# Designing an antibody Fv against TonB

The target is the C-terminal domain of TonB from Neisseria meningitidis serogroup C.

Target sequence: KGNPLRANGSIPRPAYPTLSMENDEQGTVVLSVLVSPGGHVESVKIVKSSGFSRLDNAARKAAQNGHFQANAWTEFKVPVKFELN

Starting antibody, numbered sequentially along each chain: VH: EVQLLESGGGLVQPGGSLRLSCAASGFTFSSFGMSWVRQAPGKGLEWVSSIYRGRGIIYYADSVKGRFTISRDNSKNTLYLQMNSLRAEDTAVYYCARNAVFRRGKKPEGEVWGQGTTVTVSS VL: QAVLTQPASLSASPGASASLTCTLRSGISVGDNEIYWYQQKPGSPPQYLLRYYSDSNKQQGSGVPSRFSGSKDASANAGILLISGLQSEDEADYYCMIVDENDHVFGGGTKLTVL

This is the structural model for those sequences.
Amino acid sequence: KGNPLRANGSIPRPAYPTLSMENDEQGTVVLSVLVSPGGHVESVKIVKSSGFSRLDNAARKAAQNGHFQANAWTEFKVPVKFELN
Amino acid sequence: EVQLLESGGGLVQPGGSLRLSCAASGFTFSSFGMSWVRQAPGKGLEWVSSIYRGRGIIYYADSVKGRFTISRDNSKNTLYLQMNSLRAEDTAVYYCARNAVFRRGKKPEGEVWGQGTTVTVSS
Amino acid sequence: QAVLTQPASLSASPGASASLTCTLRSGISVGDNEIYWYQQKPGSPPQYLLRYYSDSNKQQGSGVPSRFSGSKDASANAGILLISGLQSEDEADYYCMIVDENDHVFGGGTKLTVL
Repeated sequence: KGNPLRANGSIPRPAYPTLSMENDEQGTVVLSVLVSPGGHVESVKIVKSSGFSRLDNAARKAAQNGHFQANAWTEFKVPVKFELN
Repeated sequence: EVQLLESGGGLVQPGGSLRLSCAASGFTFSSFGMSWVRQAPGKGLEWVSSIYRGRGIIYYADSVKGRFTISRDNSKNTLYLQMNSLRAEDTAVYYCARNAVFRRGKKPEGEVWGQGTTVTVSS
Repeated sequence: QAVLTQPASLSASPGASASLTCTLRSGISVGDNEIYWYQQKPGSPPQYLLRYYSDSNKQQGSGVPSRFSGSKDASANAGILLISGLQSEDEADYYCMIVDENDHVFGGGTKLTVL
């Protein structure tokens, strides 16, 4: 049995904000990306904050430029991890 | 007590060069990003350049790219601004500033500004 | 098309409140940005006042009285510096700043006169 809906996508890697590096900010943002049929990003919501507004905004901006394939209105849950090594 | 003291300003002809210094004390210099901000006579504030603590990440305002070089010497607690190819519009008071830091679970550290050093570029 | 726009001047009476605005240009949302505020008195360097992102994410500068506070007006796409209980010593120039794509951008400043 196959899934009648086919959906995949990616977002560009967000730039690590310089002030976040300065302040040792790390974490994971979980986004909800609503995509229309044909792959257009309709909205991006933060479902789980990283705890840092700069990281959350960077993730949201990257998702706006994402590339998604969807044949129906589709919500993608997109985790975006920011780590300093 | 946190202190920033700029020096090296002066009168210079267009096309000339000048090197500004900012001596820092009262805090762990290497743990902070630093900035230069300038103010032309009777005008507002204009950011010039920043240098961040880790990996030496550097940014410049478009108006100074290619002409100014920011650097720091953490062993001497000193920030520098090398200014080349100076123009009349570079005439300003130049302020050194310690960038604010806010880390979770740590005491917030606000911005601190120096007293400024005056650069005059005149024929 | 300036990134940040501030009114050139504002007057208010001692004891009253002053609400200083910093409007971000179209395409840059105030909700996405931390707003930094500075005070500068004649002949002196600027002094950092505060940073405001939200009520749960803000920072008051060292020694800055609590009568200085930040907020945002989302419908106007503006940061707000509120100075309550105005004193004659509050007469100064006030600047806002944001970090836009790692560039620090200042507003043009507002001269506050306390009459």

All structures and binding effects described here are computed predictions, not laboratory measurements.

## Step 1

The starting antibody, our first parent sequence, has no reliable placement on TonB and so no defined contacts. What happens on mutating heavy Phe32 to Tyr and heavy Val101 to Gly?

Prediction: The variant underperforms in silico. Its placement is also uncertain, so contacts cannot explain the drop. The parent sequence stays.

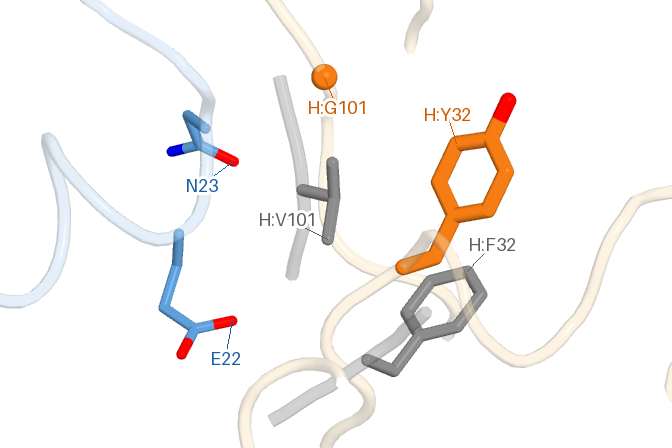
Heavy Val101 to Gly and Phe32 to Tyr, with old side chains in gray, new ones in orange and target Glu22 and Asn23 in blue. The close-ups each come from a single predicted structure, whose polar contacts are dashed; only those that persist from model to model count as bonds in the text.

## Step 2

What follows from changing heavy Phe32 to Arg and heavy Tyr59 to Ser, neither with a defined partner?

Prediction: The variant comes out about level with the parent sequence. No dependable binding mode emerges, and neither mutation is kept.

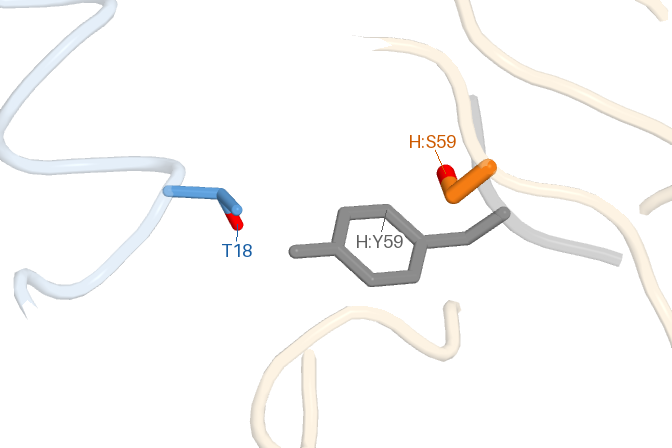
Heavy Tyr59 to Ser, shown with target Thr18.

## Step 3

Still without contacts to go on, how do heavy Arg103 to Pro, light Tyr53 to Glu and light Asn102 to Thr fare?

Prediction: Little changes in silico. Altering three loops leaves the placement unresolved, and the parent sequence stands.

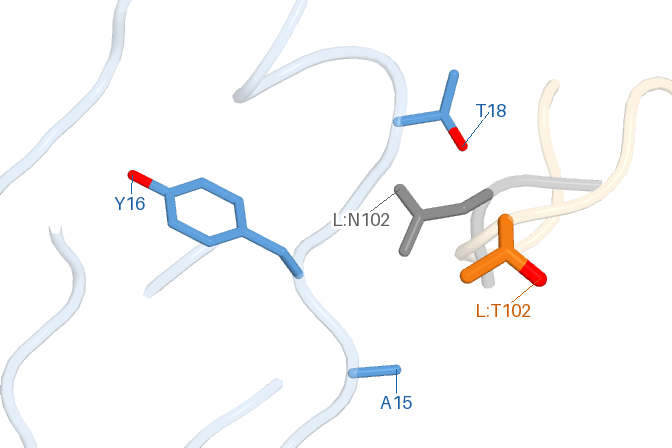
Light Asn102 to Thr with target Ala15, Tyr16 and Thr18, the old binder overlaid on the new pose.

## Step 4

Heavy Arg103 and light Asp32 have no assignable contacts. What if the mutations are heavy Arg103 to Lys and light Asp32 to Tyr?

Prediction: The result is roughly a tie. The antibody's position remains in doubt, and both mutations are dropped.

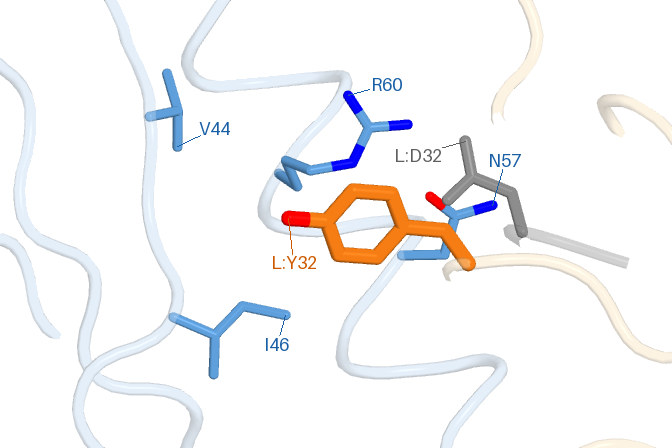
Light Asp32 to Tyr, shown with target Val44, Ile46, Asn57 and Arg60.

## Step 5

CDR-H2 likewise has no defined partners. What comes of mutating heavy Gly54 to Val and heavy Ile57 to Tyr in this loop?

Prediction: The pair comes out far ahead in the prediction and gives the new parent sequence. The antibody now has a credible position on a short target helix. Heavy Val54 rests against target Met21 and Glu22, and its backbone hydrogen-bonds to that glutamate. Heavy Tyr57 lies against target Thr18 and Met21.

Valine may stiffen the loop, while both new side chains offer nonpolar surface suited to methionine. Because they arrive together, neither can take sole credit.

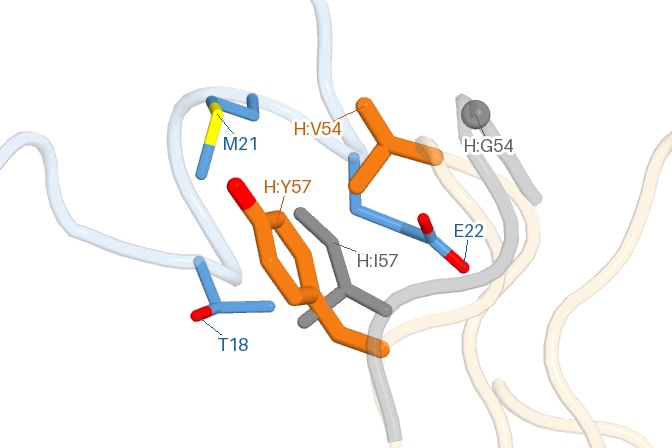
Heavy Ile57 to Tyr and Gly54 to Val, shown with target Thr18, Met21 and Glu22.

## Step 6

Heavy Arg53 hydrogen-bonds to target Met21 and Glu22 and forms a salt bridge with target Asp24. Heavy Val101 only grazes target Glu22 and Asn23. What do heavy Arg53 to Ser and heavy Val101 to Arg do?

Prediction: The variant about matches the parent sequence and is not kept. Heavy Ser53 bonds to target Glu22 through both backbone and side chain, while heavy Arg101 stays marginal. Heavy Tyr52 loses contact with target Leu19. The serine's new bond may offset some of the losses, suggesting that heavy position 53 does not require arginine.

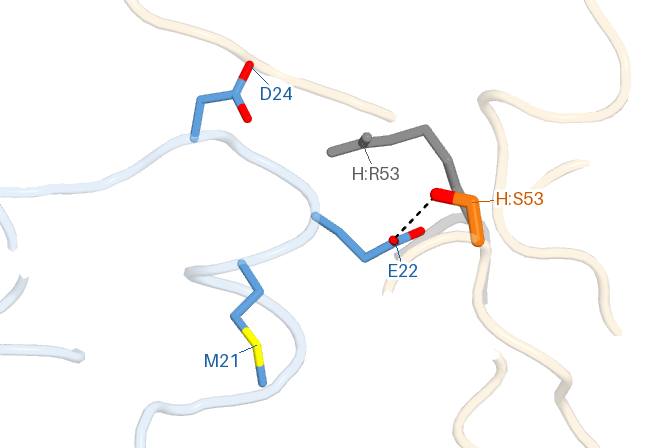
Heavy Arg53 to Ser, shown with target Met21, Glu22 and Asp24.

## Step 7

Heavy Tyr59 leans on target Thr18 and hydrogen-bonds to it, while light Asp32 forms a salt bridge with target Arg60. How does the design respond to heavy Tyr59 to Asn and light Asp32 to Gly?

Prediction: It comes out behind, so the parent sequence is retained. Heavy Asn59 keeps the hydrogen bond without the packing, and light Gly32 has no lasting contact. The antibody shifts, with CDR-H2 reaching target Glu83 and Leu84 as some heavy-chain contacts with target Leu19, Met21 and Glu22 disappear. Losing the ring, the charge pair or both probably loosens the original arrangement.

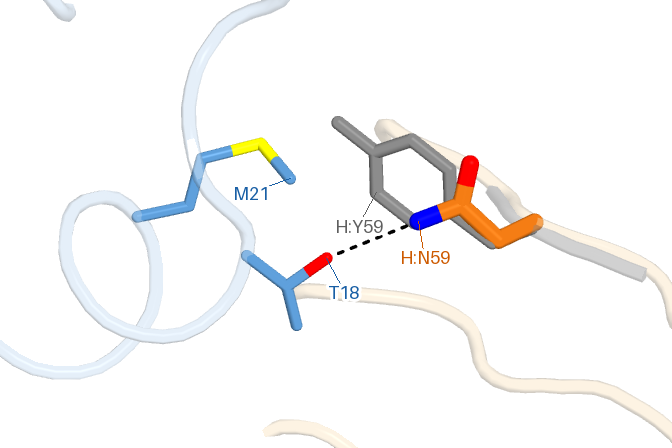
Heavy Tyr59 to Asn with target Thr18 and Met21, the old binder overlaid on the new pose.

## Step 8

Heavy Val54 sits against target Met21 and Glu22, light Glu34 pairs with target Arg54, and light Tyr53 rests on target Ser53. What is the effect of heavy Val54 to Ser, light Glu34 to Asp and light Tyr53 to Lys?

Prediction: This variant underperforms by a wide margin in silico and is discarded. It can no longer be placed reliably. Serine offers less nonpolar surface, aspartate has a shorter reach, and lysine may be repelled by target Arg54, but these possible causes cannot be separated.

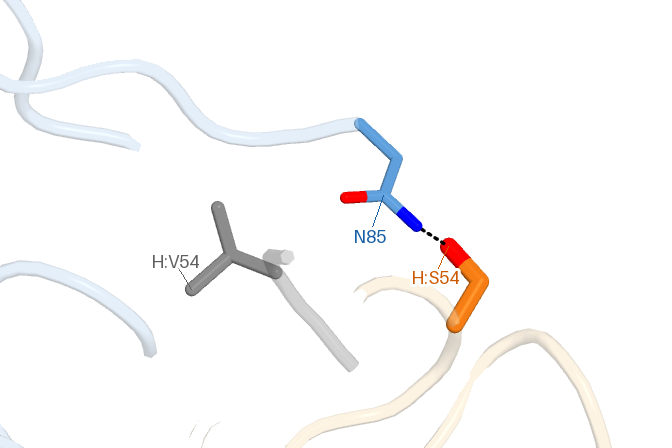
Heavy Val54 to Ser with target Asn85, the old binder overlaid on the new pose.

## Step 9

Light Tyr53 contacts target Ser53, and light Asn102 just brushes target Thr18. Where do light Tyr53 to Met and light Asn102 to Leu leave the design?

Prediction: They leave it far behind the parent sequence, which stays. The binding mode becomes uncertain, leaving no new contacts to inspect. Nonpolar side chains may be a poor match for these hydroxyl-bearing target residues, though either mutation could be responsible.

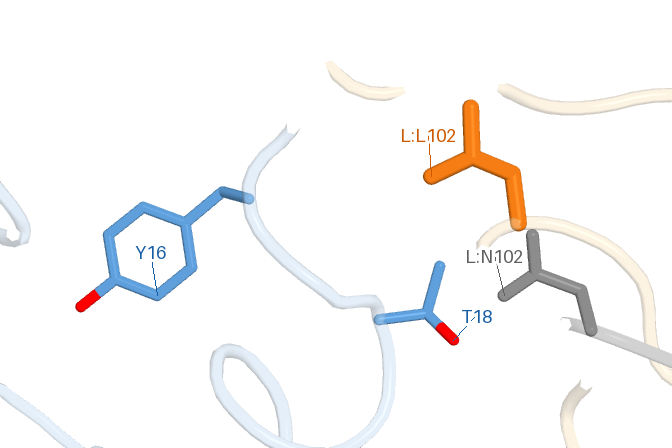
Light Asn102 to Leu, shown with target Tyr16 and Thr18.

## Step 10

With heavy Val54 against target Met21 and Glu22, and light Tyr53 against target Ser53, what results from heavy Val54 to Thr and light Tyr53 to Ser?

Prediction: The two designs run about even, and the parent sequence remains. Heavy Thr54 still meets target Met21 and adds a hydrogen bond to target Glu22, while light Ser53 hardly reaches its partner. Other heavy-chain bonds around target Glu22 rearrange, with gains and losses. Threonine is branched like valine, which may explain why this variant holds up while the one with serine at heavy position 54 does not.

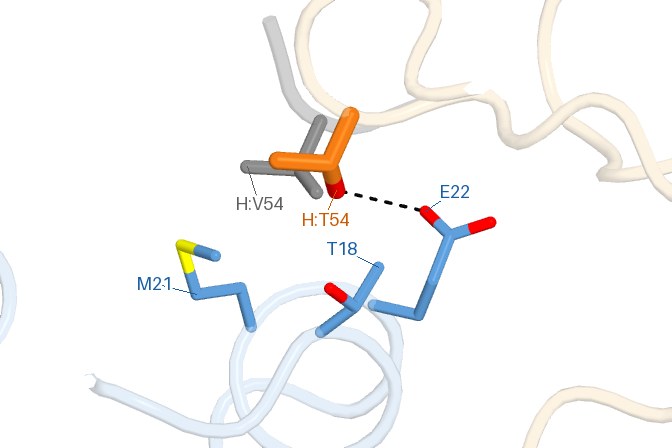
Heavy Val54 to Thr, shown with target Thr18, Met21 and Glu22.

## Step 11

Light Tyr53 lies on target Ser53, light Glu101 pairs with target Lys61, and light Asn102 skims target Thr18. How do light Tyr53 to Asn, light Glu101 to Asp and light Asn102 to Asp perform?

Prediction: Together they slightly outperform the parent sequence in silico and are carried forward. Light Asn53 hydrogen-bonds to target Ser53, light Asp101 preserves the salt bridge, and light Asp102 still makes only faint contact. Heavy Arg53 loses its bond to the backbone of target Met21. Matching an amide to the serine may help, although no mutation is isolated.

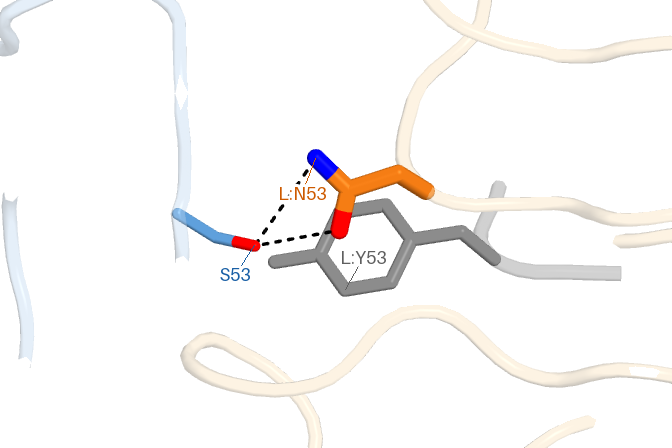
Light Tyr53 to Asn, shown with target Ser53.

## Step 12

Light Asn33 grazes target Ser53, whereas heavy Ser31, light Ser29 and light Asp103 have no consistent partner. What happens with heavy Ser31 to Asp, light Ser29 to Asn, light Asn33 to Tyr and light Asp103 to Leu?

Prediction: The variant edges ahead in the prediction and becomes the parent sequence. Of the new residues, only light Tyr33 engages TonB steadily, hydrogen-bonding to target Asn57. In CDR-L3, light Asp100 gains a salt bridge with target Lys61, and light Asp102 settles against target Thr18 and bonds to its backbone. The small gain may reflect tyrosine's longer reach, an adjustment of CDR-L3, or both.

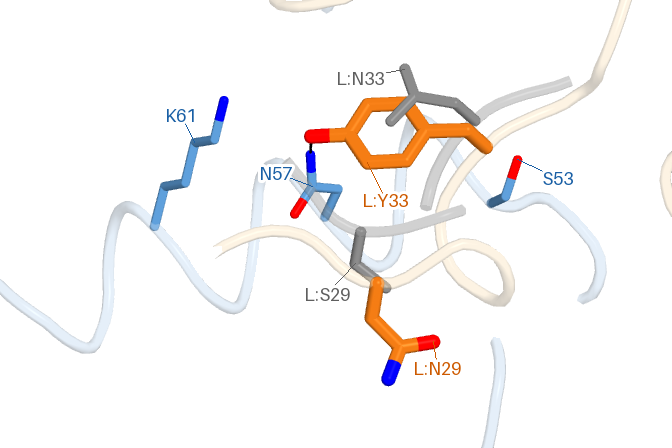
Light Asn33 to Tyr and Ser29 to Asn, shown with target Ser53, Asn57 and Lys61.

## Step 13

Heavy Tyr52 spans target Thr18, Leu19 and Glu22. Light Asp32 touches target Asn57, pairs with target Arg60 and bonds through its backbone to target Ser53. What follows from heavy Tyr52 to Asn and light Asp32 to Leu?

Prediction: The pair underperforms in silico and is set aside. Heavy Asn52 misses target Leu19. Light Leu32 lies against target Asn57 and Arg60 but makes neither polar interaction. Bonds around target Glu22 and Asp24 reshuffle, and heavy Val54 leaves target Met21. As in step 7, losing the acid opposite target Arg60 plausibly hurts, though the missing ring may matter too.

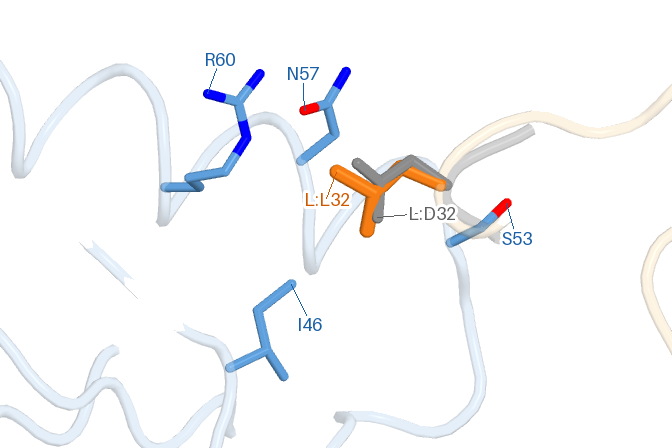
Light Asp32 to Leu, shown with target Ile46, Ser53, Asn57 and Arg60.

## Step 14

Heavy Val101 scarcely reaches target Asn23, while heavy Arg103 runs along target Glu22, Asn23 and Asp24, forming a salt bridge with the last. What do heavy Val101 to Tyr and heavy Arg103 to Ser bring?

Prediction: There is no clear difference, so the parent sequence stands. Both new residues hydrogen-bond to target Asp24, and heavy Ser103 also bonds to the backbone of target Asn23. A few other contacts form, while some with target Leu19 and Lys61 vanish. The gains appear to balance the losses, including the arginine's salt bridge.

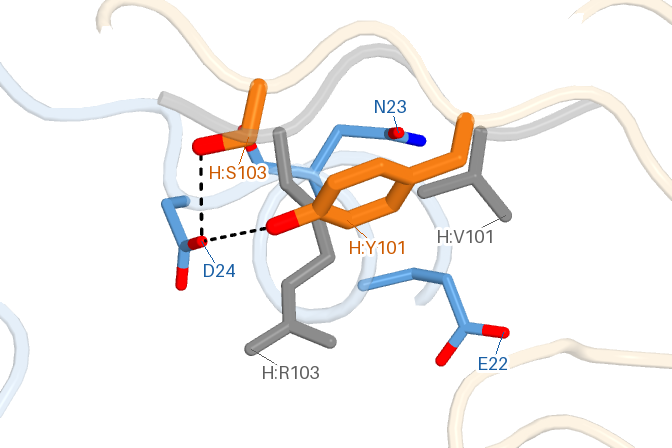
Heavy Arg103 to Ser and Val101 to Tyr, shown with target Glu22, Asn23 and Asp24.

## Step 15

Heavy Tyr59 and light Asp102 both press against target Thr18 and hydrogen-bond to it, and the aspartate also bonds to the backbone of target Thr18 and Leu19. How do heavy Tyr59 to Gln and light Asp102 to Tyr fare?

Prediction: They come out far behind and are not adopted. Neither new residue holds a contact with TonB, and light Asp100 and Asp101 both lose target Lys61. Extra contacts from heavy Arg53 do not compensate. A small acid suits the exposed backbone amides at the start of a helix, so a bulky tyrosine may dislodge CDR-L3. The heavy-chain mutation could also contribute.

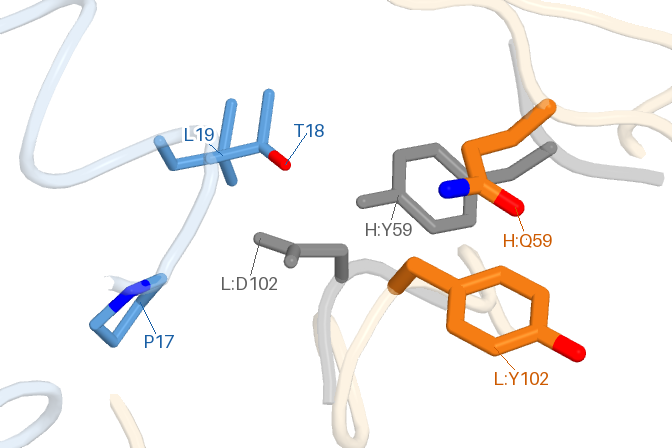
Light Asp102 to Tyr and heavy Tyr59 to Gln, shown with target Pro17, Thr18 and Leu19.

## The resulting design

The best design overall comes from step 12 and combines the mutations of steps 5, 11 and 12. It far outperforms the starting antibody in silico, and its interface is modelled with moderate confidence.

Final sequence: VH: EVQLLESGGGLVQPGGSLRLSCAASGFTFSDFGMSWVRQAPGKGLEWVSSIYRVRGYIYYADSVKGRFTISRDNSKNTLYLQMNSLRAEDTAVYYCARNAVFRRGKKPEGEVWGQGTTVTVSS VL: QAVLTQPASLSASPGASASLTCTLRSGINVGDYEIYWYQQKPGSPPQYLLRYNSDSNKQQGSGVPSRFSGSKDASANAGILLISGLQSEDEADYYCMIVDDDLHVFGGGTKLTVL

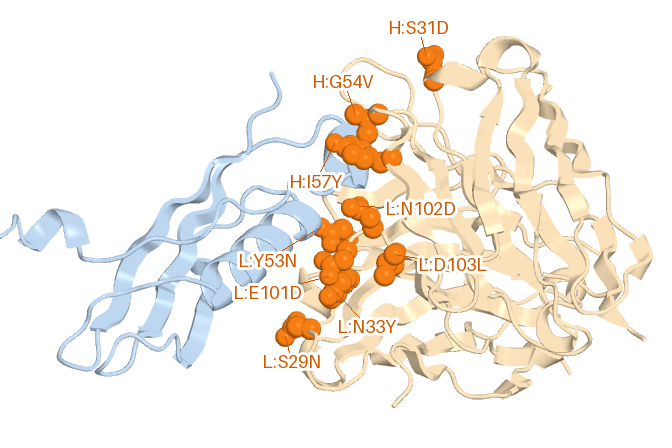
The final complex, with TonB in pale blue, the antibody in pale orange and side chains that differ from the start as orange spheres.

## What TonB wants from a binder

The predictions favor a CDR-H2 that covers target Thr18, Leu19, Met21 and Glu22, using tyrosines at heavy positions 52, 57 and 59 and a branched valine or threonine at heavy position 54. Heavy positions 53 and 103 appear more permissive, accepting arginine or serine opposite target Glu22, Asn23 and Asp24.

On the light chain, they favor acids facing a basic target helix: light Glu34 for target Arg54, light Asp32 for target Arg60, and light Asp100 and Asp101 for target Lys61. Hydrogen bonds complete the fit, from light Tyr33 to target Asn57, light Asn53 to target Ser53, and light Asp102 to target Thr18 and Leu19.

Since the mutations come in groups, individual preferences remain inferences. The predictions argue against combinations that put leucine or tyrosine at light position 102, put lysine or methionine at light position 53, or remove light Asp32 along with the ring of heavy Tyr52 or Tyr59.